Nanobody variants against a Champsocephalus BEN domain-containing protein

Target sequence: MCNGQTITSLEASVSHLAAGEKDLLEVVKILALKVFSTDELRTHSLTGKKTCKVTPGDPRPALDQARFQQLEQQVRKKCGVSHSTFMGKVQNLQKAMRKKSASE

Starting nanobody: QVQLQESGGGLVQAGGSLRLSCAASGSISSIYVMGWYRQAPGKQRELVAVIQGDVTLYADSVKGRFTISRDNAKNTVYLQMDSLRPEDTAVYYCNANPPSSPDNEYWGQGTQVTVSS

A model of the two together, with the target as the first chain:
């Protein structure tokens, strides 16, 4: 009943951009900002996952995983990229946003 | 319930400037994604600029010429358009959505910007 509306709205937000990797960064930025607040993006980890060799750290809470999967599905559908390429772009977006909050 | 009202469009010579305003009625917080899209005749609506909190994003075609800003006290988003070109001619639309619910988006009725050569 409501599933198609959410996906269609996200697709519409980037429909003017090129498919494939040409506009990947713009697609990621637009969709991440439409799905998550800037506070969530700055303060949360992408999945909360640790590697098997994870050293002690300051684990951030994970982003809502249902919304994160929606974000990933839309970016990968639009841009045709791997999970690892998608993850790298979102991680870089998070780094840029954390730097920006420190300057403000 | 959010209603968006654009203003500031008009006719301007190439190289000139315009400032668009989008006043929001209702409850809008700094976490809303707000922005400007434009649509020229026969083309797809395209993103121009987006603001959420202190984060901004611009289409490559307008970087360095357009500046989006937000006055939360007035519930208003602005688009300062400098160094205007004829290809900037379009209807400009204001858009808003809360981040957790992008299908709950709001659009203004649009304001015409015409840049003469």
């Amino acid at each position: 009943m409501c599933n198609g509306q959410t996906i269609t709205s996200l697709e519409a937000s980037v429909s003017h951009l090129a498919a494939g990797e040409k506009d990947l960064l713009e697609v990621v930025k637009i969709l991440a900002l439409k799905v998550f607040s800037t506070d969530e993006l700055r303060t949360h980890s992408l999945t909360g996952k640790k590697t098997c060799k994870v050293t002690p750290g300051d684990p951030r809470p994970a982003l809502d995983q249902a919304r994160f999967q929606q974000l990933e599905q839309q970016v990968r559908k639009k841009c045709g990229v791997s999970h690892s390429t998608f993850m790298g772009k979102v991680q870089n977006l998070q780094k840029a946003m954390r730097k920006k909050s420190a300057s403000e | 319930q959010v209603q968006l009202q654009e203003s500031g469009g008009g006719l301007v010579q190439a190289g000139g400037s315009l400032r668009l305003s989008c006043a929001a009625s209702g409850s809008i917080s700094s976490i809303y994604v707000m922005g400007w899209y434009r649509q020229a005749p026969g083309k797809q609506r395209e993103l121009v600029a987006v603001i959420q909190g202190d984060v901004t994003l611009y289409a490559d075609s307008v970087k360095g010429r357009f500046t989006i800003s937000r006055d939360n006290a007035k519930n208003t988003v602005y688009l300062q358009m400098d160094s205007l070109r004829p290809e900037d001619t379009a209807v400009y639309y204001c858009n808003a959505n809360p981040p957790s619910s992008p299908d709950n988006e709001y659009w203004g009725q649009g304001t015409q910007v015409t840049v003469s050569s």

The starting binder lay across the target's Lys29–Val35 helical stretch and the adjoining Phe36–Ser37 loop, with further contacts near the N-terminus. Binding changes and structures here are a computational model's predictions, not observations. Numbering is sequential along each chain. Each variant was compared with its parent, the best design up to that point. Changed residues are the binder's, and the residues they touch are the target's.

1. Gln52Asn + Asp103Leu. In CDR2, Gln52 hydrogen-bonded to the backbone of Leu33, Phe36 and Thr38; in CDR3, Asp103 hydrogen-bonded to Thr6. The pair was likely a large improvement and became the parent. The shorter Asn52 kept those backbone bonds, Leu103 packed against Gln70, and the binder shifted, bringing its Tyr32 onto target Phe36, Ser37 and Arg67. The new seating may have helped, but neither change was tested alone.

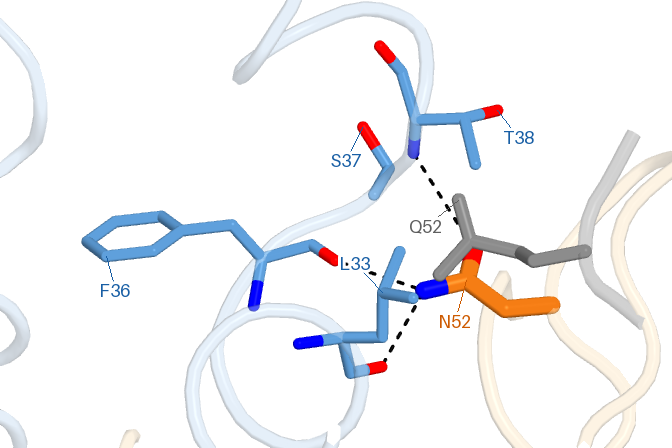
Gln52Asn beside target Leu33, Phe36, Ser37 and Thr38, with the old side chain gray, the new one orange and the target blue. Here and below, any dashes link polar atoms that lie close in one sampled model; the text follows the consensus of the predictions, so the two can differ.

2. Tyr32Phe + Pro102Gly. Tyr32 in CDR1 lay against Phe36 and Ser37 and hydrogen-bonded to Arg67, which Pro102 in CDR3 also touched. The predicted hold on the target was much looser. Phe32 kept its packing but had no hydroxyl for Arg67, and Gly102 made little contact. The binder moved, pulling its framework Tyr37 and Arg45 off target Ala12, a possible source of the loss.

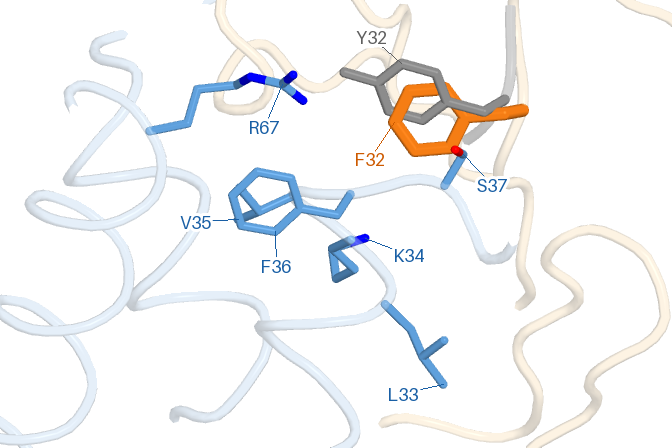
Tyr32Phe with target Val35, Phe36, Ser37 and Arg67.

3. Val55Leu + Leu103Ala. Val55 in CDR2 rested on Thr38, and Leu103 on Gln70. Against the parent, these changes lowered predicted affinity. Leu55 additionally reached Leu33, but Ala103 had no steady contact and binder Tyr32 came off the target. Alanine was probably too short to replace leucine.

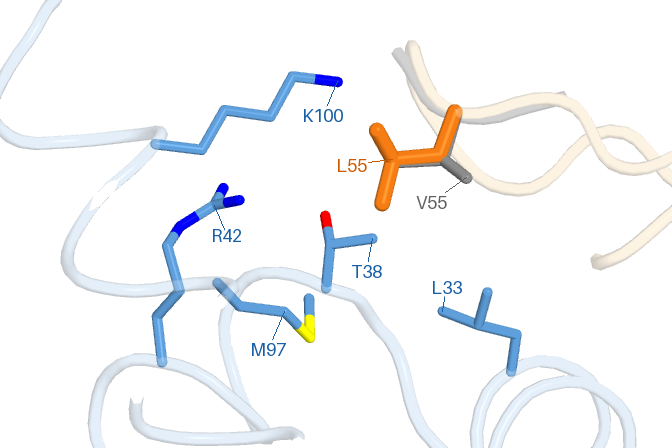
Val55Leu with target Leu33, Thr38 and Arg42.

4. Ile31Thr + Leu103Asp. Ile31 in CDR1 had no stable partner, while Leu103 packed against Gln70. With both changes, affinity was expected to fall. Thr31 remained unengaged, and although Asp103 hydrogen-bonded to Gln70, binder Tyr32 lost its contacts. This suggested that a nonpolar side chain suited position 103 better than the original acid.

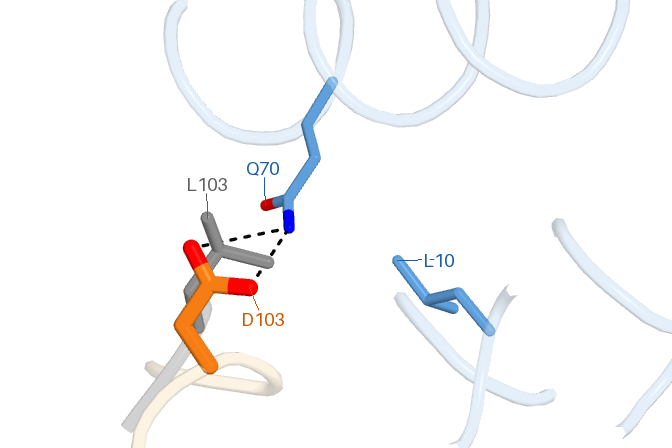
Leu103Asp with target Leu10 and Gln70.

5. Tyr32Trp + Pro99Thr. Tyr32 engaged Phe36, Ser37 and Arg67; Pro99 in CDR3 had no lasting contact. In the model, this pair hurt binding badly. Trp32 kept only Ser37, Thr99 found no partner, and the shifted binder again lost its framework packing on target Ala12. Either the larger ring or a less rigid CDR3 could have unseated it.

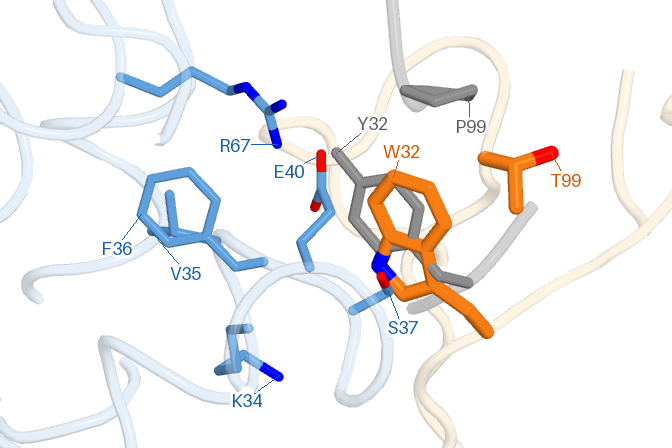
Tyr32Trp + Pro99Thr with target Phe36, Ser37, Glu40 and Arg67.

6. Asp54Trp + Leu57Glu + Asn97Trp. In CDR2, Asp54 formed a salt bridge with Arg42 and Leu57 covered Lys29, Ile30 and Leu33; in CDR3, Asn97 hydrogen-bonded to Lys34. The combination was likely a major setback. Trp54 lost the bridge, Glu57 only grazed Leu33, and Trp97 traded the Lys34 bond for packing on Val35. Each change plausibly removed chemistry matched to its partner.

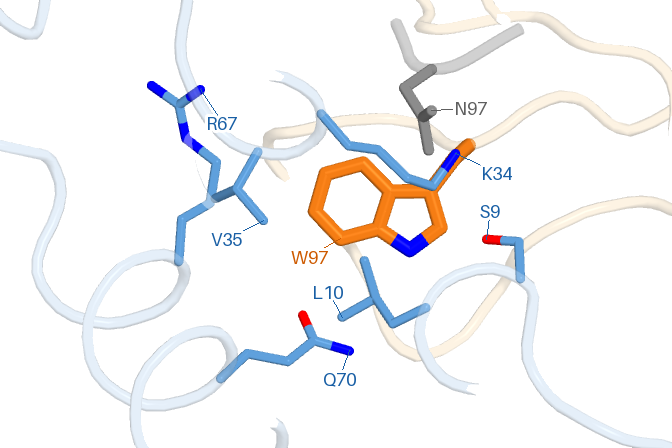
Asn97Trp with target Lys34, Val35 and Arg67.

7. Val55Ile + Leu57Ser + Glu105Lys. Val55 touched Thr38, Leu57 lay on the helix around Ile30, and Glu105 in CDR3 hydrogen-bonded to Ser9, including its backbone. The computed effect was a far looser hold. No reliable complex emerged, so any explanation is tentative: serine offers little nonpolar surface, and lysine's amine cannot accept hydrogen bonds as a carboxylate does.

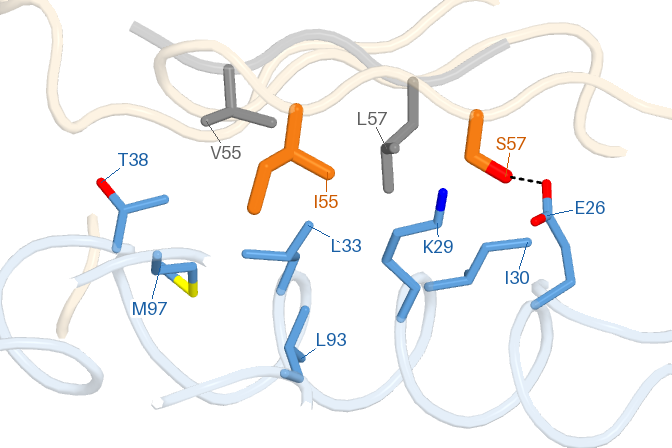
Val55Ile + Leu57Ser with target Lys29, Ile30, Leu33 and Thr38.

8. Asp54Ser + Glu105Met. The parent's acids paired with Arg42 and Ser9, respectively. Relative to that baseline, the variant sharply lowered predicted affinity. Ser54 hardly reached Arg42, and Met105 packed against Ser9 and Lys34 without hydrogen bonding. Nonpolar contact apparently could not make up for the lost polar interactions.

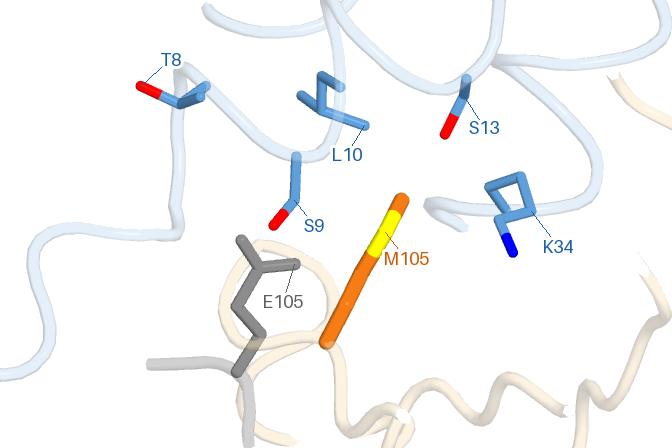
Glu105Met with target Thr8, Ser9 and Lys34.

9. Leu57Asp + Asn97Glu + Pro102Ile. Leu57 packed on Lys29, Ile30 and Leu33, Asn97 bonded to Lys34, and Pro102 leaned on Arg67. A binder carrying this set was expected to lose much of its affinity. The model could not place it confidently, leaving no contacts to explain the result. Adding acids near the target's lysines was evidently not enough.

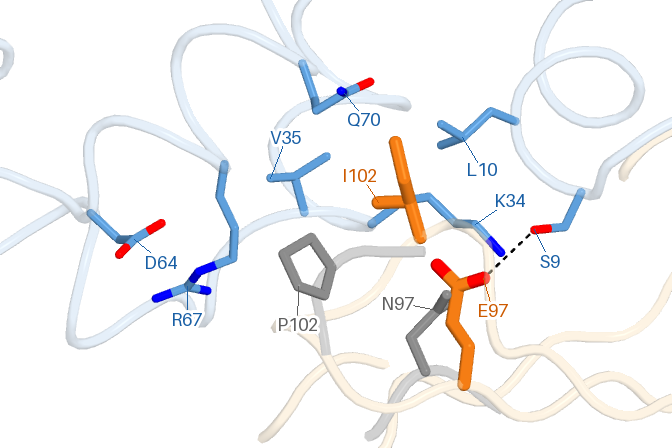
Asn97Glu + Pro102Ile with target Lys34, Val35, Asp64 and Arg67.

10. Tyr32Lys + Pro102Glu + Leu103Phe. Tyr32 and Pro102 both contacted Arg67, and Leu103 touched Gln70. Together, the changes were predicted to hurt binding severely. Lys32 disengaged, Glu102 made a backbone bond to Thr6, and Phe103 spread over Leu10, Val35 and Gln70. The binder shifted and its framework left target Ala12, perhaps outweighing the added packing.

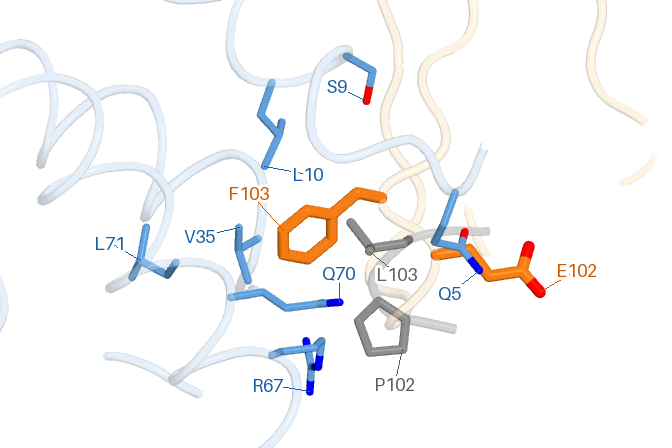
Pro102Glu + Leu103Phe with target Leu10, Val35, Arg67 and Gln70.

11. Ile31Ser + Asn97Gln + Pro102Gly. Ile31 had no steady contact, Asn97 hydrogen-bonded to Lys34, and Pro102 packed against Arg67. This set was likely an improvement and became the parent. Ser31 just brushed Ser37. The longer Gln97 kept Lys34 while reaching Val35 and Arg67, and the Gly102 backbone bonded to Asp64 and Arg67. Binder Pro98 gained a backbone bond to target Arg67 and binder Leu103 reached target Gln5, although binder Tyr32 let go. Glycine may have let CDR3 settle closer, but the same change had accompanied a loss in variant 2, so any benefit depended on context.

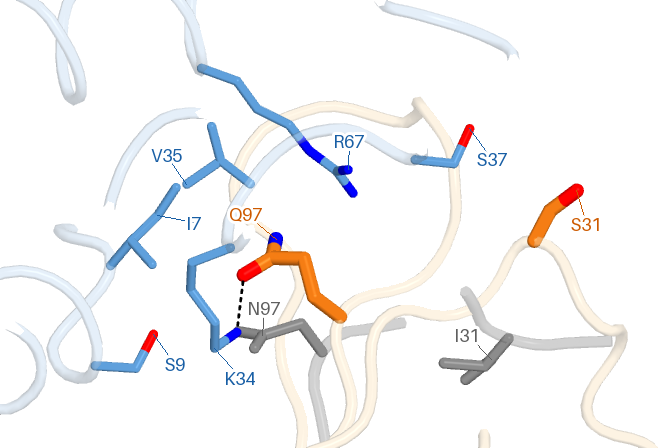
Ile31Ser + Asn97Gln with target Lys34, Val35, Ser37 and Arg67.

12. Ser100Gln + Leu103Ile. The backbone of Ser100 in CDR3 bonded to Glu40 and Arg67, while Leu103 now nestled among Gln5, Ile7, Ala66, Arg67 and Gln70. The modelled hold became much looser. Gln100 lost those bonds, and Ile103 lost Ala66, Arg67 and the leucine's backbone bond to Gln5. Extra bulk at 100 or branching near the backbone at 103 may have distorted the loop.

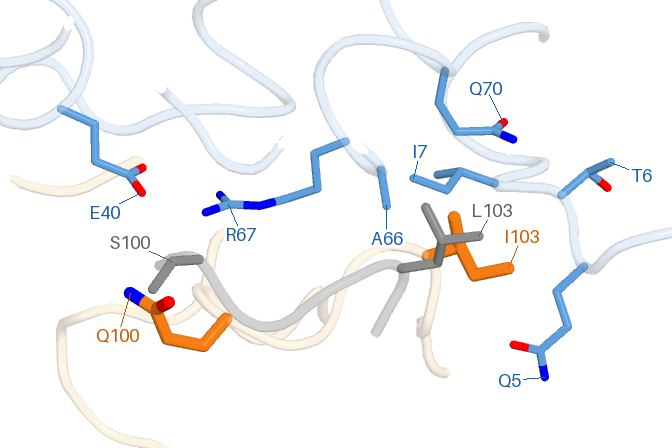
Ser100Gln + Leu103Ile with target Gln5, Ile7, Glu40, Arg67 and Gln70.

13. Ser100Asn + Ser101Gly + Leu103Ile. Ser100 bonded to Glu40 and Arg67, Ser101 skimmed Asp64 and Arg67, and Leu103 sat between Ile7 and Gln70. Compared with the parent, this lowered computed affinity. Asn100 and Gly101 made only glancing contact, and Ile103 had no steady partner, suggesting that the CDR3 tip had lost its fit. The contacts did not explain why the drop was smaller than in variant 12.

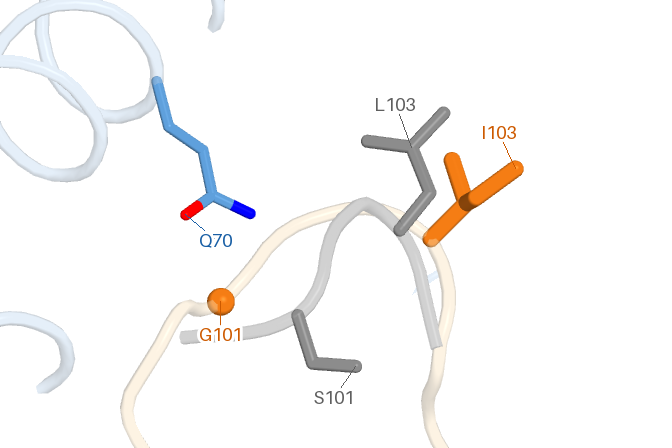
Ser101Gly + Leu103Ile near target Gln70, with the old binder laid onto the new pose.

14. Ser101Thr + Glu105Arg. Ser101 lay at the edge of Asp64 and Arg67; Glu105 packed on Ile7 and hydrogen-bonded to Thr8 and Ser9, including their backbones. With these changes, affinity was expected to fall steeply. No dependable pose was found. Backbone amides at the start of a helix favor an acid, so arginine was the likelier cause.

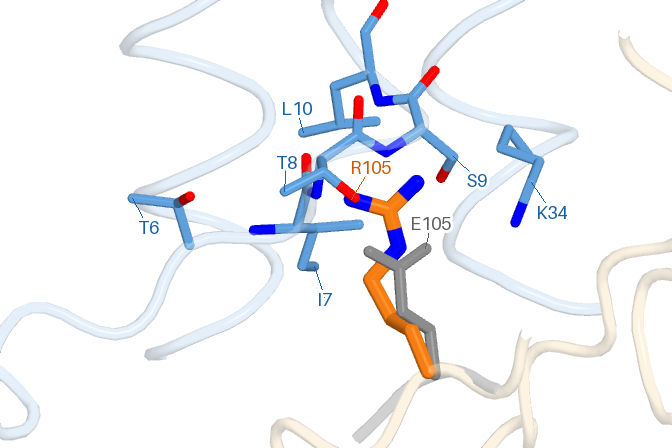
Glu105Arg with target Ile7, Thr8 and Ser9, with the variant laid onto the earlier design's pose.

15. Val55His + Leu57Asn. Val55 rested on Thr38, and Leu57 on Ile30 and Leu33. The model indicated that this hurt binding considerably. His55 moved to Leu33, Asn57 scarcely touched Ile30, and binder Val33 and Tyr37 stopped packing on target Lys34. Polar side chains probably covered this hydrophobic patch poorly.

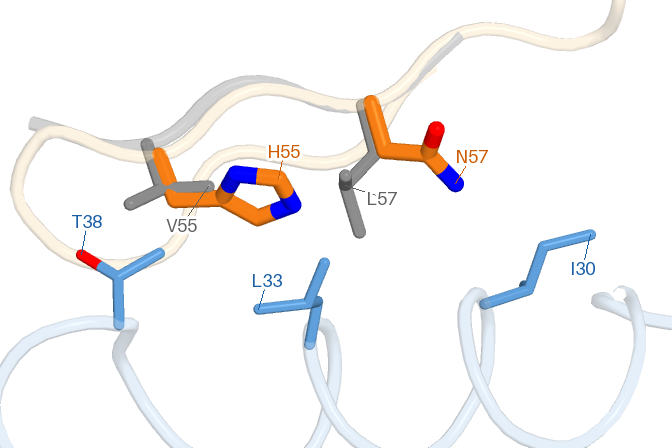
Val55His + Leu57Asn with target Ile30, Leu33 and Thr38, with the old binder laid onto the new pose.

16. Ser100Arg + Leu103Tyr + Glu105Phe. Ser100 bonded to Glu40 and Arg67, Leu103 packed between Ile7 and Gln70, and Glu105 held Thr8 and Ser9. The trio was likely a severe setback. The model gave no trustworthy placement, though larger side chains could have crowded CDR3, and phenylalanine could not replace the acid's hydrogen bonds.

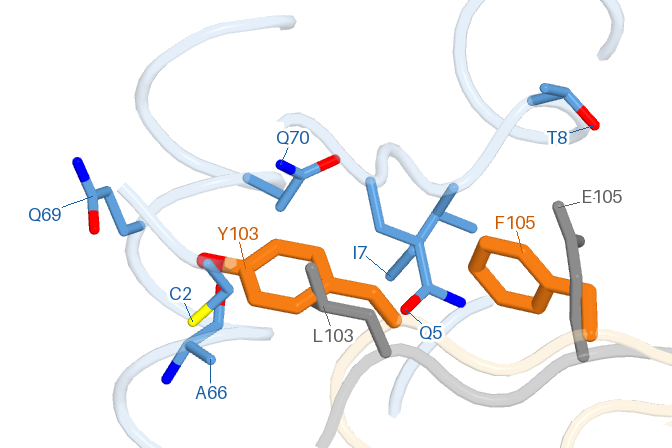
Leu103Tyr + Glu105Phe with target Gln5, Ile7, Thr8 and Gln70, with the variant laid onto the earlier design's pose.

17. Gly53Gln + Gln97Phe + Glu105Ser. Gly53 in CDR2 grazed Thr38, Gln97 bonded to Lys34, and Glu105 bonded to Thr8 and Ser9. The predicted grip was far looser. The binder's position was again uncertain. Phenylalanine has no group to hydrogen-bond with Lys34, and serine may have been too short to stand in for glutamate.

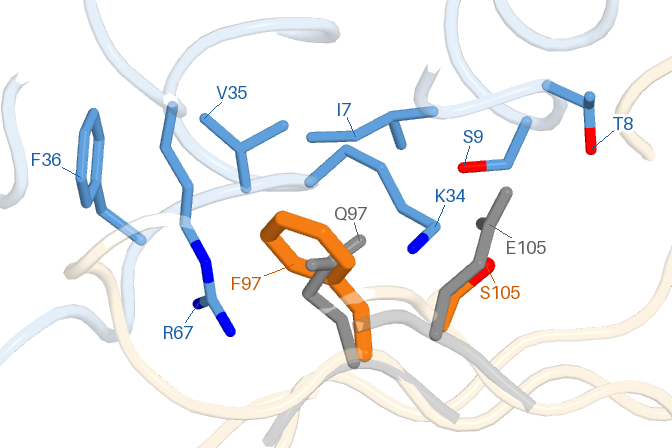
Gln97Phe + Glu105Ser with target Thr8, Ser9, Lys34 and Val35, with the variant laid onto the earlier design's pose.

18. Leu57Asp + Asn95Ser + Gly102Ser. Leu57 covered Ile30 and Leu33, Asn95 at the base of CDR3 hydrogen-bonded to Lys34, and the Gly102 backbone bonded to Asp64 and Arg67. Taken against the parent, these greatly lowered predicted affinity. Asp57 formed a salt bridge with Lys29 but left the hydrophobic patch, while Ser95 and Ser102 lost their predecessors' bonds. The new bridge seemingly could not repay those losses.

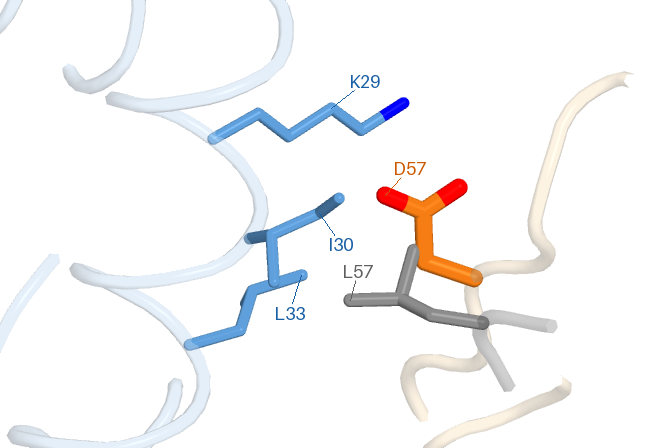
Leu57Asp with target Lys29, Ile30 and Leu33.

19. Gly102Ala + Leu103Lys. Gly102 bonded to Asp64 and Arg67, and Leu103 packed against Gln5, Ile7, Ala66, Arg67 and Gln70. Carrying this pair, the binder was expected to lose affinity. The pose shifted, Ala102 bonded through its backbone to Gln70 instead, and Lys103 barely met that residue. An added methyl may have altered the turn, and a positive charge probably suited the neighborhood of Arg67 poorly.

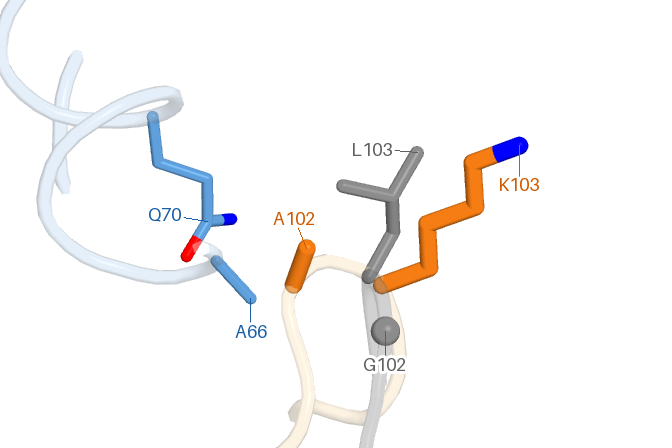
Gly102Ala + Leu103Lys with target Ala66 and Gln70, with the old binder laid onto the new pose.

The best design was variant 11, carrying Ile31Ser + Gln52Asn + Asn97Gln + Pro102Gly + Asp103Leu. It was predicted to bind far better than the start, with moderate confidence in its interface.

Final sequence: QVQLQESGGGLVQAGGSLRLSCAASGSISSSYVMGWYRQAPGKQRELVAVINGDVTLYADSVKGRFTISRDNAKNTVYLQMDSLRPEDTAVYYCNAQPPSSGLNEYWGQGTQVTVSS

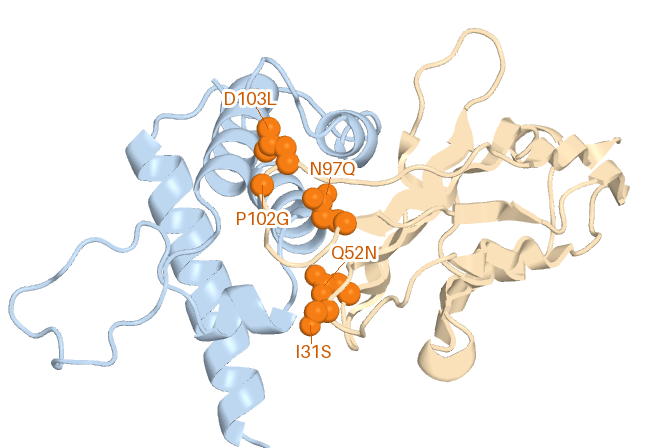
The final complex, with the target pale blue, the binder pale orange and side chains that differ from the start as orange spheres.

Because changes always came in groups, the preference at any single position remained an inference. The predictions favored amides at binder position 52, for the backbone of target Leu33, Phe36 and Thr38, and at 95 and 97, for target Lys34. They favored nonpolar Val55 against target Thr38 and Leu57 over target Ile30 and Leu33. In CDR3, they favored small Ser100 and Gly102, whose backbones engaged target Glu40, Asp64 and Arg67, along with Leu103 between target Ile7 and Gln70 and an acid at 105 for target Thr8 and Ser9. The binder's framework Tyr37, Arg45, Leu47 and Trp107 supported these along target Thr8 to His16.

The predictions argued against polar or charged residues at binder position 57, aromatics at 97, larger side chains at 100, and replacing Leu103 or Glu105. Variants replacing binder Tyr32 or Asp54 also fared poorly, although neither was a main contact in the final model.